The target is an SCP2 domain-containing protein from a Chloroflexota bacterium.

Target sequence: MASVADIFKALPSRFNAEKAGSFNASVLFDLSGDDGGQWHVVIANGQCDVGEGSIDNPTATIRMAASDYADMVSGKLNPMAAFMTGKVKVEGDLNTVMKFQQIFGM

Starting binder: SEEEEEKEEILRAAEIAEELVRKAEEKLRRRGKENEEEAENIRRQLEENKKYLKIIKEGAKKGRVSVRLKEMLIVILLNLLFIVKFND

The two are predicted to dock like this:
Amino acid sequence: MASVADIFKALPSRFNAEKAGSFNASVLFDLSGDDGGQWHVVIANGQCDVGEGSIDNPTATIRMAASDYADMVSGKLNPMAAFMTGKVKVEGDLNTVMKFQQIFGM
Amino acid sequence: SEEEEEKEEILRAAEIAEELVRKAEEKLRRRGKENEEEAENIRRQLEENKKYLKIIKEGAKKGRVSVRLKEMLIVILLNLLFIVKFND
């Protein structure tokens, strides 16, 4: 079972520089509880930088418990159920987050 | 227009999510019998994702460009992008 760190370390290999173009954004992932942590993903200058730790003034922040994240990844927690019960919170510029996600989607 | 641009972005993001669902479904079909309970849970999760993606796209096409609709799509995409077993 892949750790949270393993998942974030894999993000650069999924980065689509063509789709990124001149897009700039920073997203903070705040996973609370045991096995959680703070991770930042920065897209700038056609490149992707992933690191552990918080950043100042992220474009958007995604917050959830690390245990809820694990349950979503294993299929135990439906993403829509997680959203409807407040287990996942998205703060900041939503349009930017959607674009951010597309750049890693292929 | 600004509203039309947001509609197009939602539809584009939903189409990417649908493609990710198809890739996840293919990977699940190619698995052995290991962790069959987990595989079945993920299949149900993917079916629910498809249901909501259809609702999201229909809503966007009717001009329903709302914070809630965007949040729903973001959470679905988050689920799909971080399922490790579907990496190359």
């Amino acid at each position: 079972m892949a750790s949270v760190a393993d998942i974030f370390k894999a993000l650069p290999s999924r980065f689509n520089a063509e789709k990124a173009g001149s897009f700039n954004a920073s997203v903070l992932f705040d996973l609370s509880g045991d096995d959680g942590g703070q991770w930042h993903v920065v897209i700038a200058n056609g490149q992707c930088d992933v690191g552990e730790g918080s950043i100042d003034n992220p474009t958007a922040t995604i917050r959830m418990a690390a245990s809820d994240y694990a349950d979503m990844v294993s299929g135990k927690l439906n993403p829509m159920a997680a959203f409807m019960t407040g287990k996942v919170k998205v703060e900041g510029d939503l349009n930017t987050v959607m674009k951010f996600q597309q750049i890693f989607g292929m | 227009s600004e509203e039309e641009e947001e509609k197009e972005e939602i539809l584009r993001a939903a189409e990417i999510a649908e493609e990710l669902v198809r890739k996840a479904e293919e990977k699940l079909r190619r698995r052995g019998k290991e962790n069959e309970e987990e595989a079945e849970n993920i299949r149900r999760q993917l079916e629910e994702n498809k249901k909501y993606l259809k609702i999201i796209k229909e809503g966007a096409k009717k001009g329903r460009v709302s914070v809630r609709l965007k949040e729903m799509l973001i959470v679905i995409l988050l689920n799909l992008l971080f399922i490790v077993k579907f990496n190359d």

Every structure and binding outcome here comes from prediction, and none has been measured.

## Positions 76 and 78

The first mutant swaps binder Ile76 to Glu and Leu78 to Tyr, at positions in the third helix that touch target Met80 and Ile62, respectively. Is predicted binding up, down or flat?

Far down, and the starting design remains the incumbent. No reliable pose emerges. A charge against greasy methionine could be costly, as could a bulky ring in leucine's place.

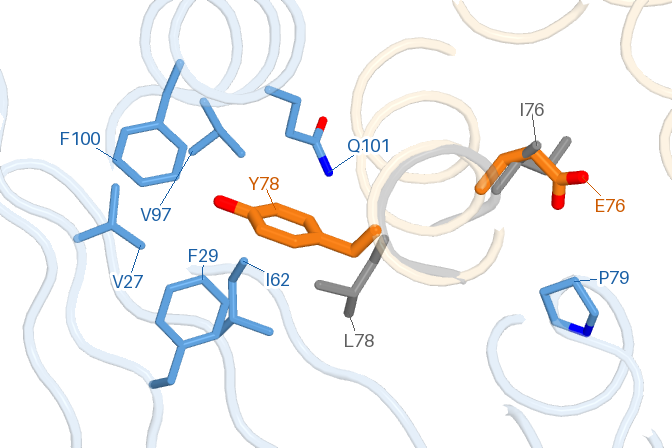
Ile76 to Glu and Leu78 to Tyr are overlaid on the earlier pose near target Ile62 and Pro79, with old side chains gray, new ones orange and target residues blue. These views use one predicted model apiece and draw its polar contacts as dashes; some don't hold up in repeat predictions, and the text doesn't count them.

## Positions 78 and 82

Binder Leu78 to Ile comes with Phe82 to Val, replacing a ring that rests on target Ile7 and Tyr69. Can this mutant out-bind the incumbent?

No, it is predicted to fall short. Both positions keep their partners and Val82 adds target Val73, but binder Ile74 loses a backbone hydrogen bond to target Gln101. The beta-branched replacements may suit the helix less well.

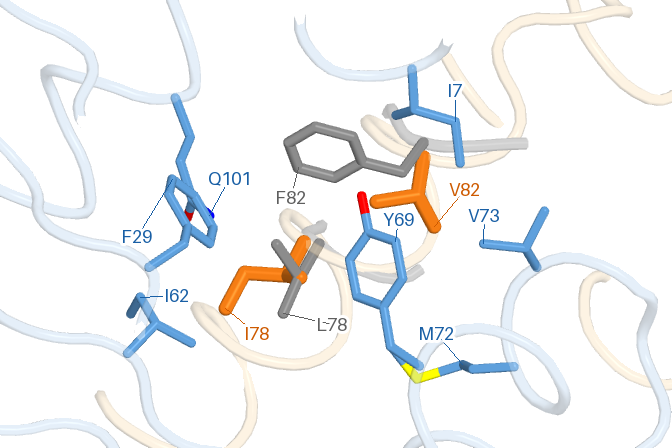
Leu78 to Ile and Phe82 to Val appear with target Ile7, Ile62 and Tyr69.

## Positions 49 and 68

Binder Asn49 grazes target Pro79, and Arg68 lies against target Phe83. Do Asn49 to His and Arg68 to Phe strengthen the hold?

No, modelled binding stays roughly where it was, so neither is kept. His49 settles on Pro79 and Phe68 adds target Met84, but first-helix contacts lost elsewhere may offset these gains.

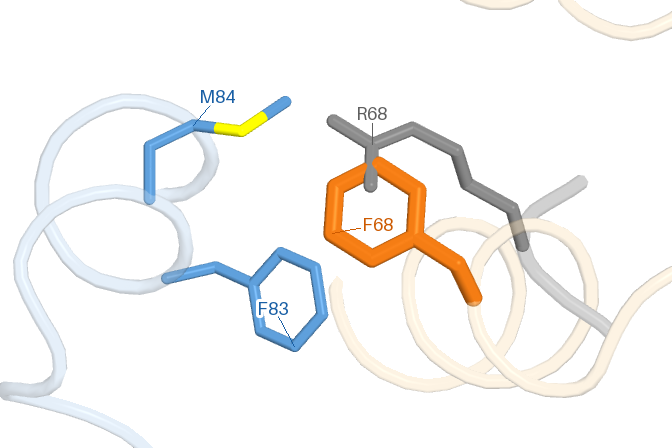
Arg68 to Phe is shown beside target Phe83 and Met84.

## Positions 16 and 77

Binder Ile16, in the first helix, touches target Gln102, while Leu77 touches target Gln101. Which way does predicted binding go after Ile16 to Phe and Leu77 to Asn?

Up, and this mutant becomes the incumbent. Phe16 spans target Gln101, Gln102 and Gly105, while Asn77 only brushes Gln101. A broad ring plausibly suits the backbone that glycine leaves exposed, though the swaps are not tested separately.

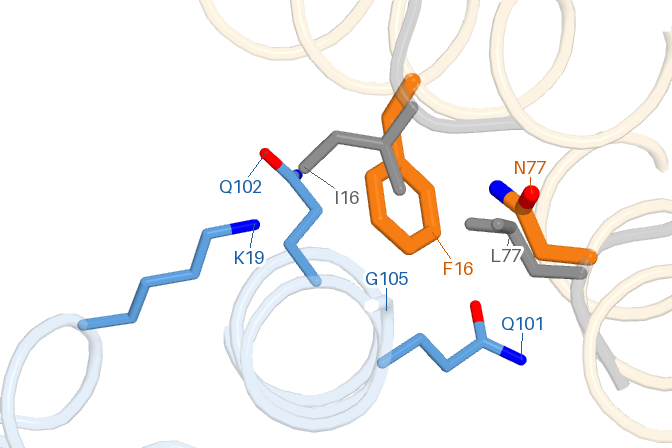
Ile16 to Phe and Leu77 to Asn appear with target Gln101, Gln102 and Gly105.

## Positions 12, 38, 68 and 81

The binder takes Arg12 to Tyr, Glu38 to Tyr, Arg68 to Lys and Leu81 to Thr. The old residues skim target Gln102 and touch Ser74, Phe83 and Gln101, respectively. Can this combination beat the incumbent?

No, it trails in the prediction. The first three positions contact the same partners, but Thr81 has no lasting contact, perhaps being too short.

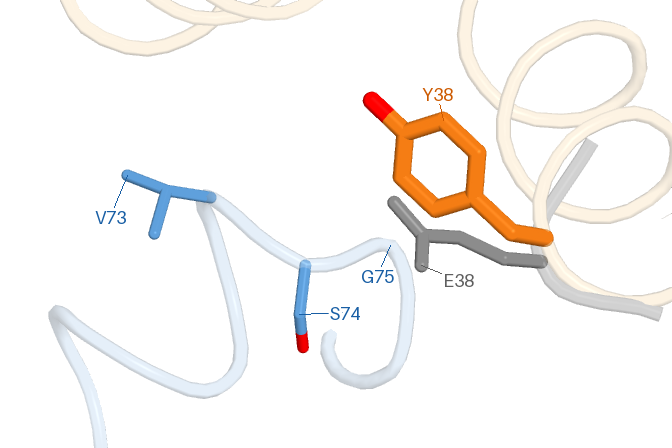
Glu38 to Tyr is shown near target Val73, Ser74 and Gly75.

## Positions 12, 16, 41 and 82

Binder Arg12 to Tyr returns with Phe16 to Glu, Asn41 to Ser and Phe82 to Leu. Phe16 covers the target's Gln101 patch, Asn41 meets Gly75, and Phe82 meets Ile7, Tyr69 and Val73. Does the grip tighten?

No, predicted binding gets much weaker. Glu16 trades its packing for a salt bridge to target Lys19, Ser41 hardly reaches the target, and Leu82 loses Ile7. An exposed ion pair probably cannot repay so much lost packing.

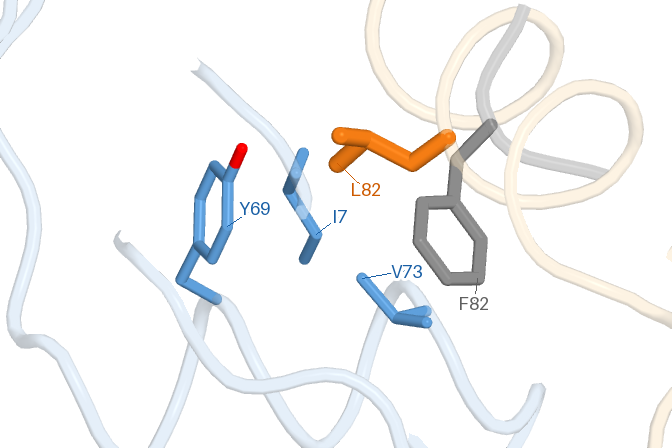
Phe82 to Leu is shown with target Ile7, Tyr69 and Val73.

## Positions 73 and 79

Binder Leu73 touches target Met98, while Asn79 nestles against target Met72 and Pro79 and hydrogen-bonds to the Met72 backbone. After Leu73 to Tyr and Asn79 to His, is computed binding up, down or flat?

Down. Both keep their packing, but the hydrogen bond disappears, and binder Phe16 loses target Gln101 and Gly105. Asparagine's small amide may fit that backbone better than a ring does.

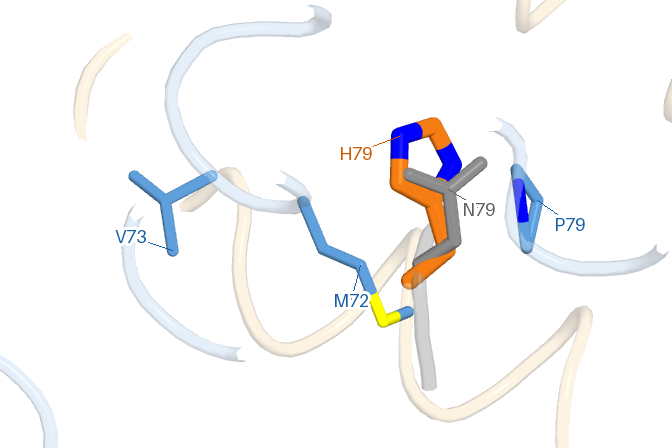
Asn79 to His is shown beside target Met72 and Pro79.

## Positions 75 and 86

Binder Val75 sits among target Pro79, Phe83 and Val88, and Phe86 against target Ile7, Leu11 and Arg14. Can Val75 to Ala with Phe86 to Val out-bind the incumbent?

No, the model puts it behind. Ala75 makes only glancing contact, and Val86 shifts to target Val73. Shrinking both side chains likely leaves hydrophobic surface uncovered.

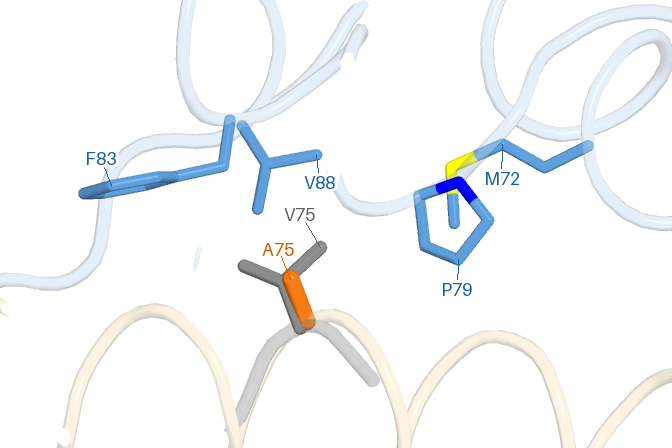
Val75 to Ala appears among target Pro79, Phe83 and Val88.

## Positions 38 and 67

Binder Glu38 rests on target Ser74, and Val67 on target Leu94. Do Glu38 to Ser and Val67 to Tyr strengthen the hold?

No, it is predicted to weaken. Ser38 scarcely reaches Ser74, and binder Glu48 loses target Asn78. Tyr67 finds no partner beyond Leu94, so its extra bulk seems to buy little.

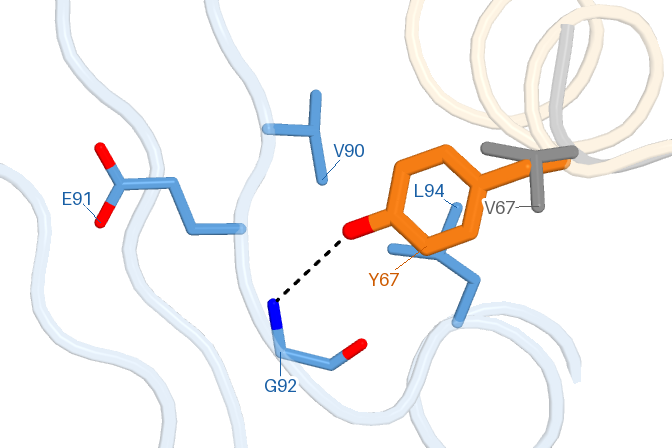
Val67 to Tyr is shown near target Val90 and Leu94.

## Positions 38 and 70

Binder Glu38 to Pro, beside target Ser74, accompanies Lys70 to His. The lysine lies along target Leu94 and Met98 and hydrogen-bonds to Asn95. Where does predicted binding go?

Sharply down. His70 keeps all those partners, while Pro38 just brushes Ser74. The contacts hardly explain so large a drop, but proline may disturb the second helix.

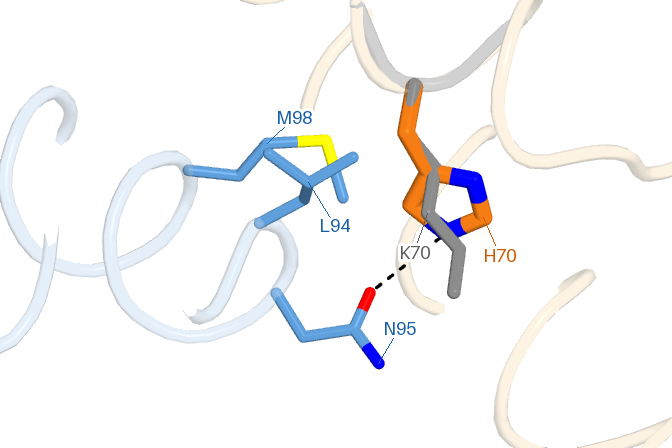
Lys70 to His appears with target Leu94, Asn95 and Met98.

## Positions 45 and 85

Binder Gln45 hydrogen-bonds to the backbone of target Met72 and Leu77, while Lys85 touches target Arg14, Gly105 and Met106. Can Gln45 to Asn with Lys85 to Ile surpass the incumbent?

Yes, it is predicted to, and both swaps carry forward. Asn45 hydrogen-bonds to target Asn78 and the Gly75 backbone, and Ile85 lies on target Ile7 and Arg14. The shorter amide may suit this loop, and removing a positive charge beside arginine may also help.

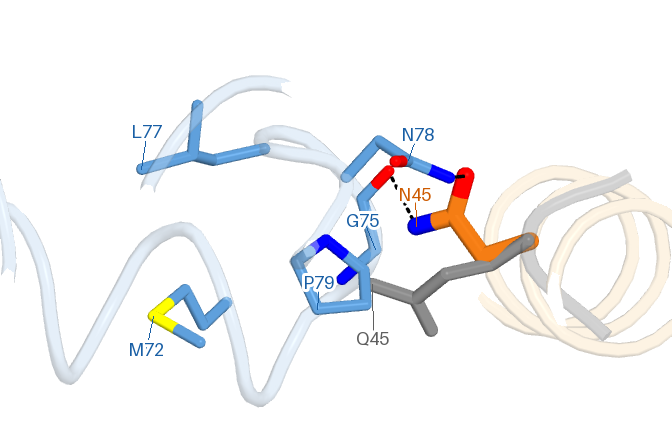
Gln45 to Asn is shown with target Gly75, Asn78 and Pro79.

## Positions 73 and 81

Binder Leu73 now only skims target Met98 and Gln101, while Leu81 touches target Gln101 and Phe104. Do Leu73 to Phe and Leu81 to Arg improve the hold?

No, modelled binding weakens. Phe73 reaches Met98 and Arg81 hydrogen-bonds to the backbone of Gln101 and Phe104, but binder Phe16 loses its patch. The new contacts may come at that ring's expense.

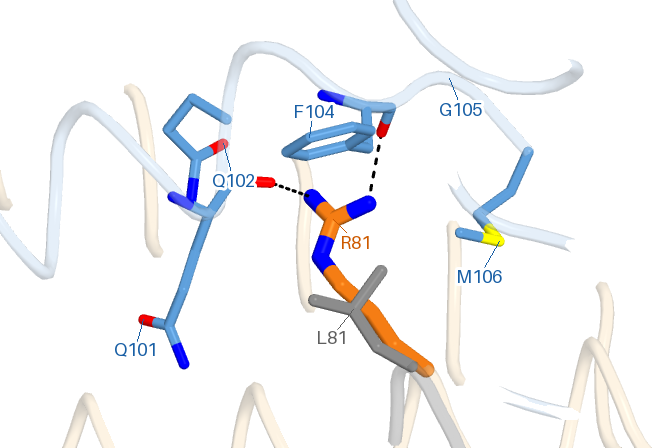
Leu81 to Arg appears with target Gln101, Phe104 and Met106.

## Positions 20, 38, 68 and 75

Binder Leu20 to Tyr joins Glu38 to Arg, Arg68 to Lys and Val75 to Ile. The old residues graze target Gly105 and touch Ser74, Phe83 and the Pro79 pocket, respectively. Is predicted binding up, down or flat?

Far down. Tyr20 gains hydrogen bonds to the backbone of target Phe104 and Gly105, and the others keep their partners. Ile75 might crowd its pocket, but the contacts reveal no clear cause.

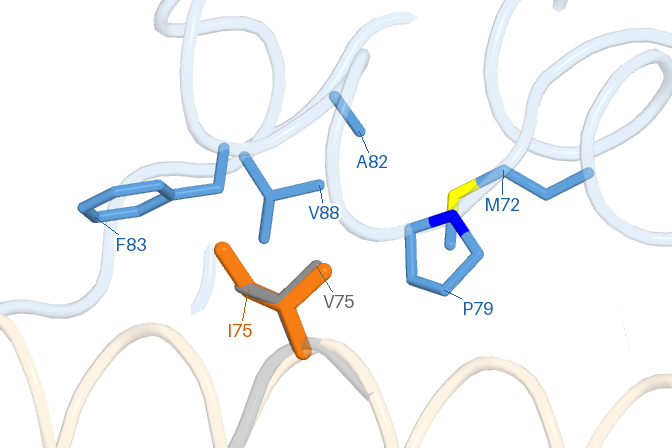
Val75 to Ile is shown among target Pro79, Phe83 and Val88.

## Positions 72 and 73

Binder Met72 lies across target Met80 and Phe83, and Leu73 is near target Met98. Can Met72 to Ala with Leu73 to Arg out-bind the incumbent?

No, it falls far short in the prediction, with no trustworthy pose. Removing a hydrophobic side chain while adding a charge next door probably undermines the central packing.

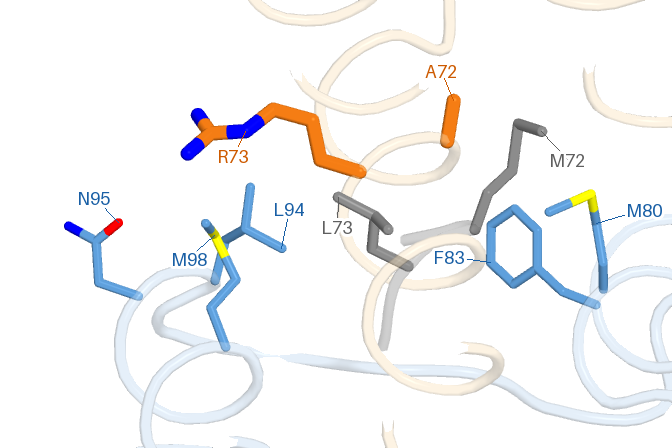
Met72 to Ala and Leu73 to Arg appear near target Met80, Phe83 and Met98.

## Positions 74 and 83

Binder Ile74 nests among target Val90, Leu94, Val97 and Met98, whereas Ile83 grazes target Met72 and Val73. Do Ile74 to Ser and Ile83 to Val firm up the hold?

No, expected binding drops. Val83 meets Val73, but Ser74 keeps only Val97 from its pocket, plus a backbone hydrogen bond to target Gln101. Serine is likely too small and polar here.

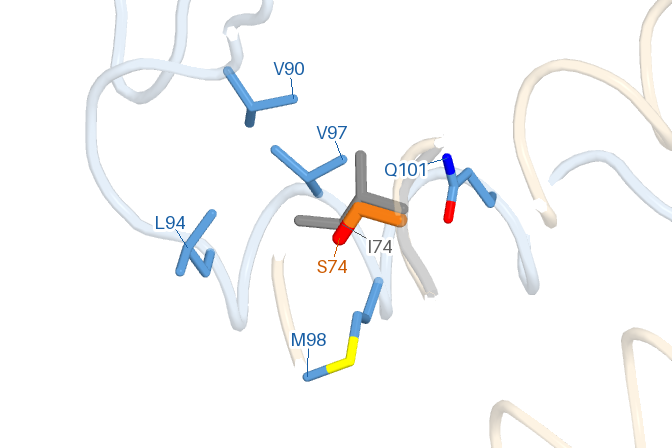
Ile74 to Ser is shown among target Val90, Leu94, Val97 and Met98.

## Positions 45 and 86

Binder Asn45 bonds to target Gly75 and Asn78, and Phe86 now touches target Met1, Ala2 and Val73. How does predicted binding move after Asn45 to Thr and Phe86 to Asn?

It is about flat, so the incumbent stays. Thr45 retains only target Pro79, while Asn86 hydrogen-bonds to the Ala2 backbone. Loss and gain may cancel.

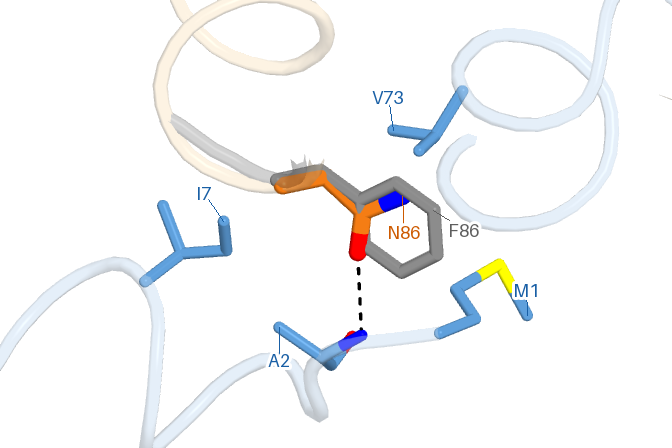
Phe86 to Asn appears with target Met1, Ala2 and Val73.

## Positions 8, 9, 84 and 86

The binder takes Glu8 to Gln, Glu9 to Leu, Val84 to Leu and Phe86 to His. Glu8 has no lasting contact, Glu9 touches target Lys99, Val84 skims target Arg14, and Phe86 covers target Met1, Ala2 and Val73. Can this mutant overtake the incumbent?

Yes, it can in the model, and all four swaps are kept. Leu9 spreads over target Asn95, Met98 and Lys99, Gln8 and Leu84 add no contacts, and His86 keeps Ala2 and Val73. Leucine's wider packing is a plausible but unisolated cause.

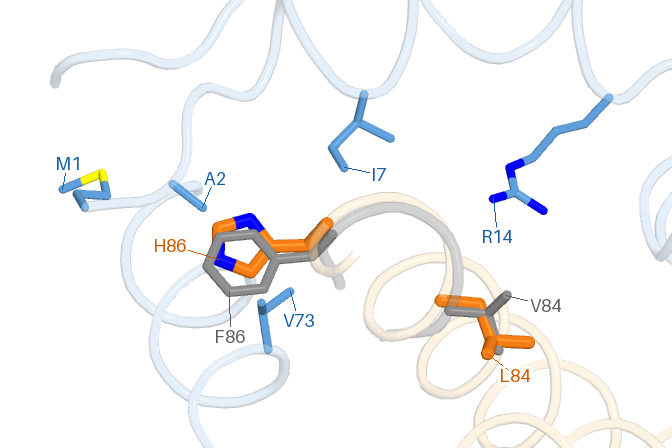
Val84 to Leu and Phe86 to His appear with target Ala2, Arg14 and Val73.

## Positions 9, 13, 48 and 74

Binder Leu9 to Ile comes with Ala13 to Pro, Glu48 to Ile and Ile74 to Lys. Leu9 and, faintly, Ala13 touch target Met98, Glu48 hydrogen-bonds to target Asn78, and Ile74 fills the Val90 pocket. Does binding strengthen?

No, it is predicted to weaken greatly. Ile9 nearly loses the target, and Ile48 cannot keep the hydrogen bond. Lys74 bonds to the backbone of target Val90 and Gly92 but brings charge into a greasy pocket, while Pro13 may kink the first helix.

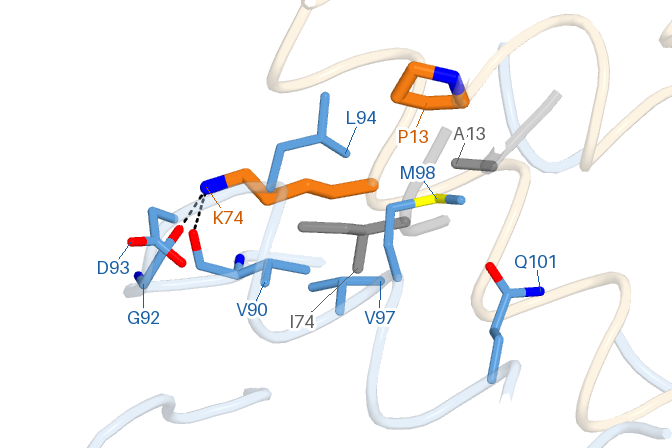
Ala13 to Pro and Ile74 to Lys appear with target Val90, Gly92, Leu94 and Met98.

## What the predictions favor

The best design carries Gln8, Leu9, Phe16, Asn45, Asn77, Leu84, Ile85 and His86. It is predicted to bind far better than the start, with a confidently modelled interface.

Final binder: SEEEEEKQLILRAAEFAEELVRKAEEKLRRRGKENEEEAENIRRNLEENKKYLKIIKEGAKKGRVSVRLKEMLIVINLNLLFILIHND

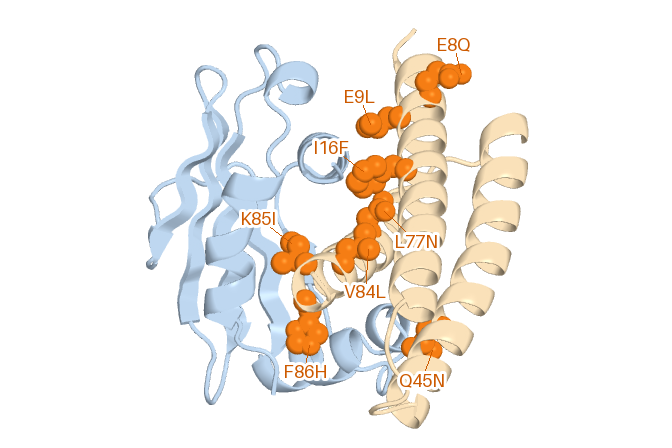
The final complex shows the target in pale blue, the binder in pale orange and the changed side chains as orange spheres.

Because the swaps come in groups, lessons about single positions are inferences. The predictions favor a hydrophobic face on the binder's third helix: Met72 across target Met80 and Phe83, Ile74 among target Val90, Leu94, Val97 and Met98, Val75 in the target's Pro79 pocket, and Phe82 on target Ile7 and Tyr69. Binder Leu9 by target Met98, Phe16 over target Gln101 to Gly105, and Ile85 on target Ile7 extend that packing.

Small amides suit the polar contacts, with binder Asn79 bonding to the target's Met72 backbone and Asn45 to the target loop at Gly75 and Asn78. Binder position 86 appears to tolerate polar side chains. The predictions argue against shrinking or charging the hydrophobic anchors, putting proline in the helices, and gaining hydrogen bonds at the cost of Phe16's packing.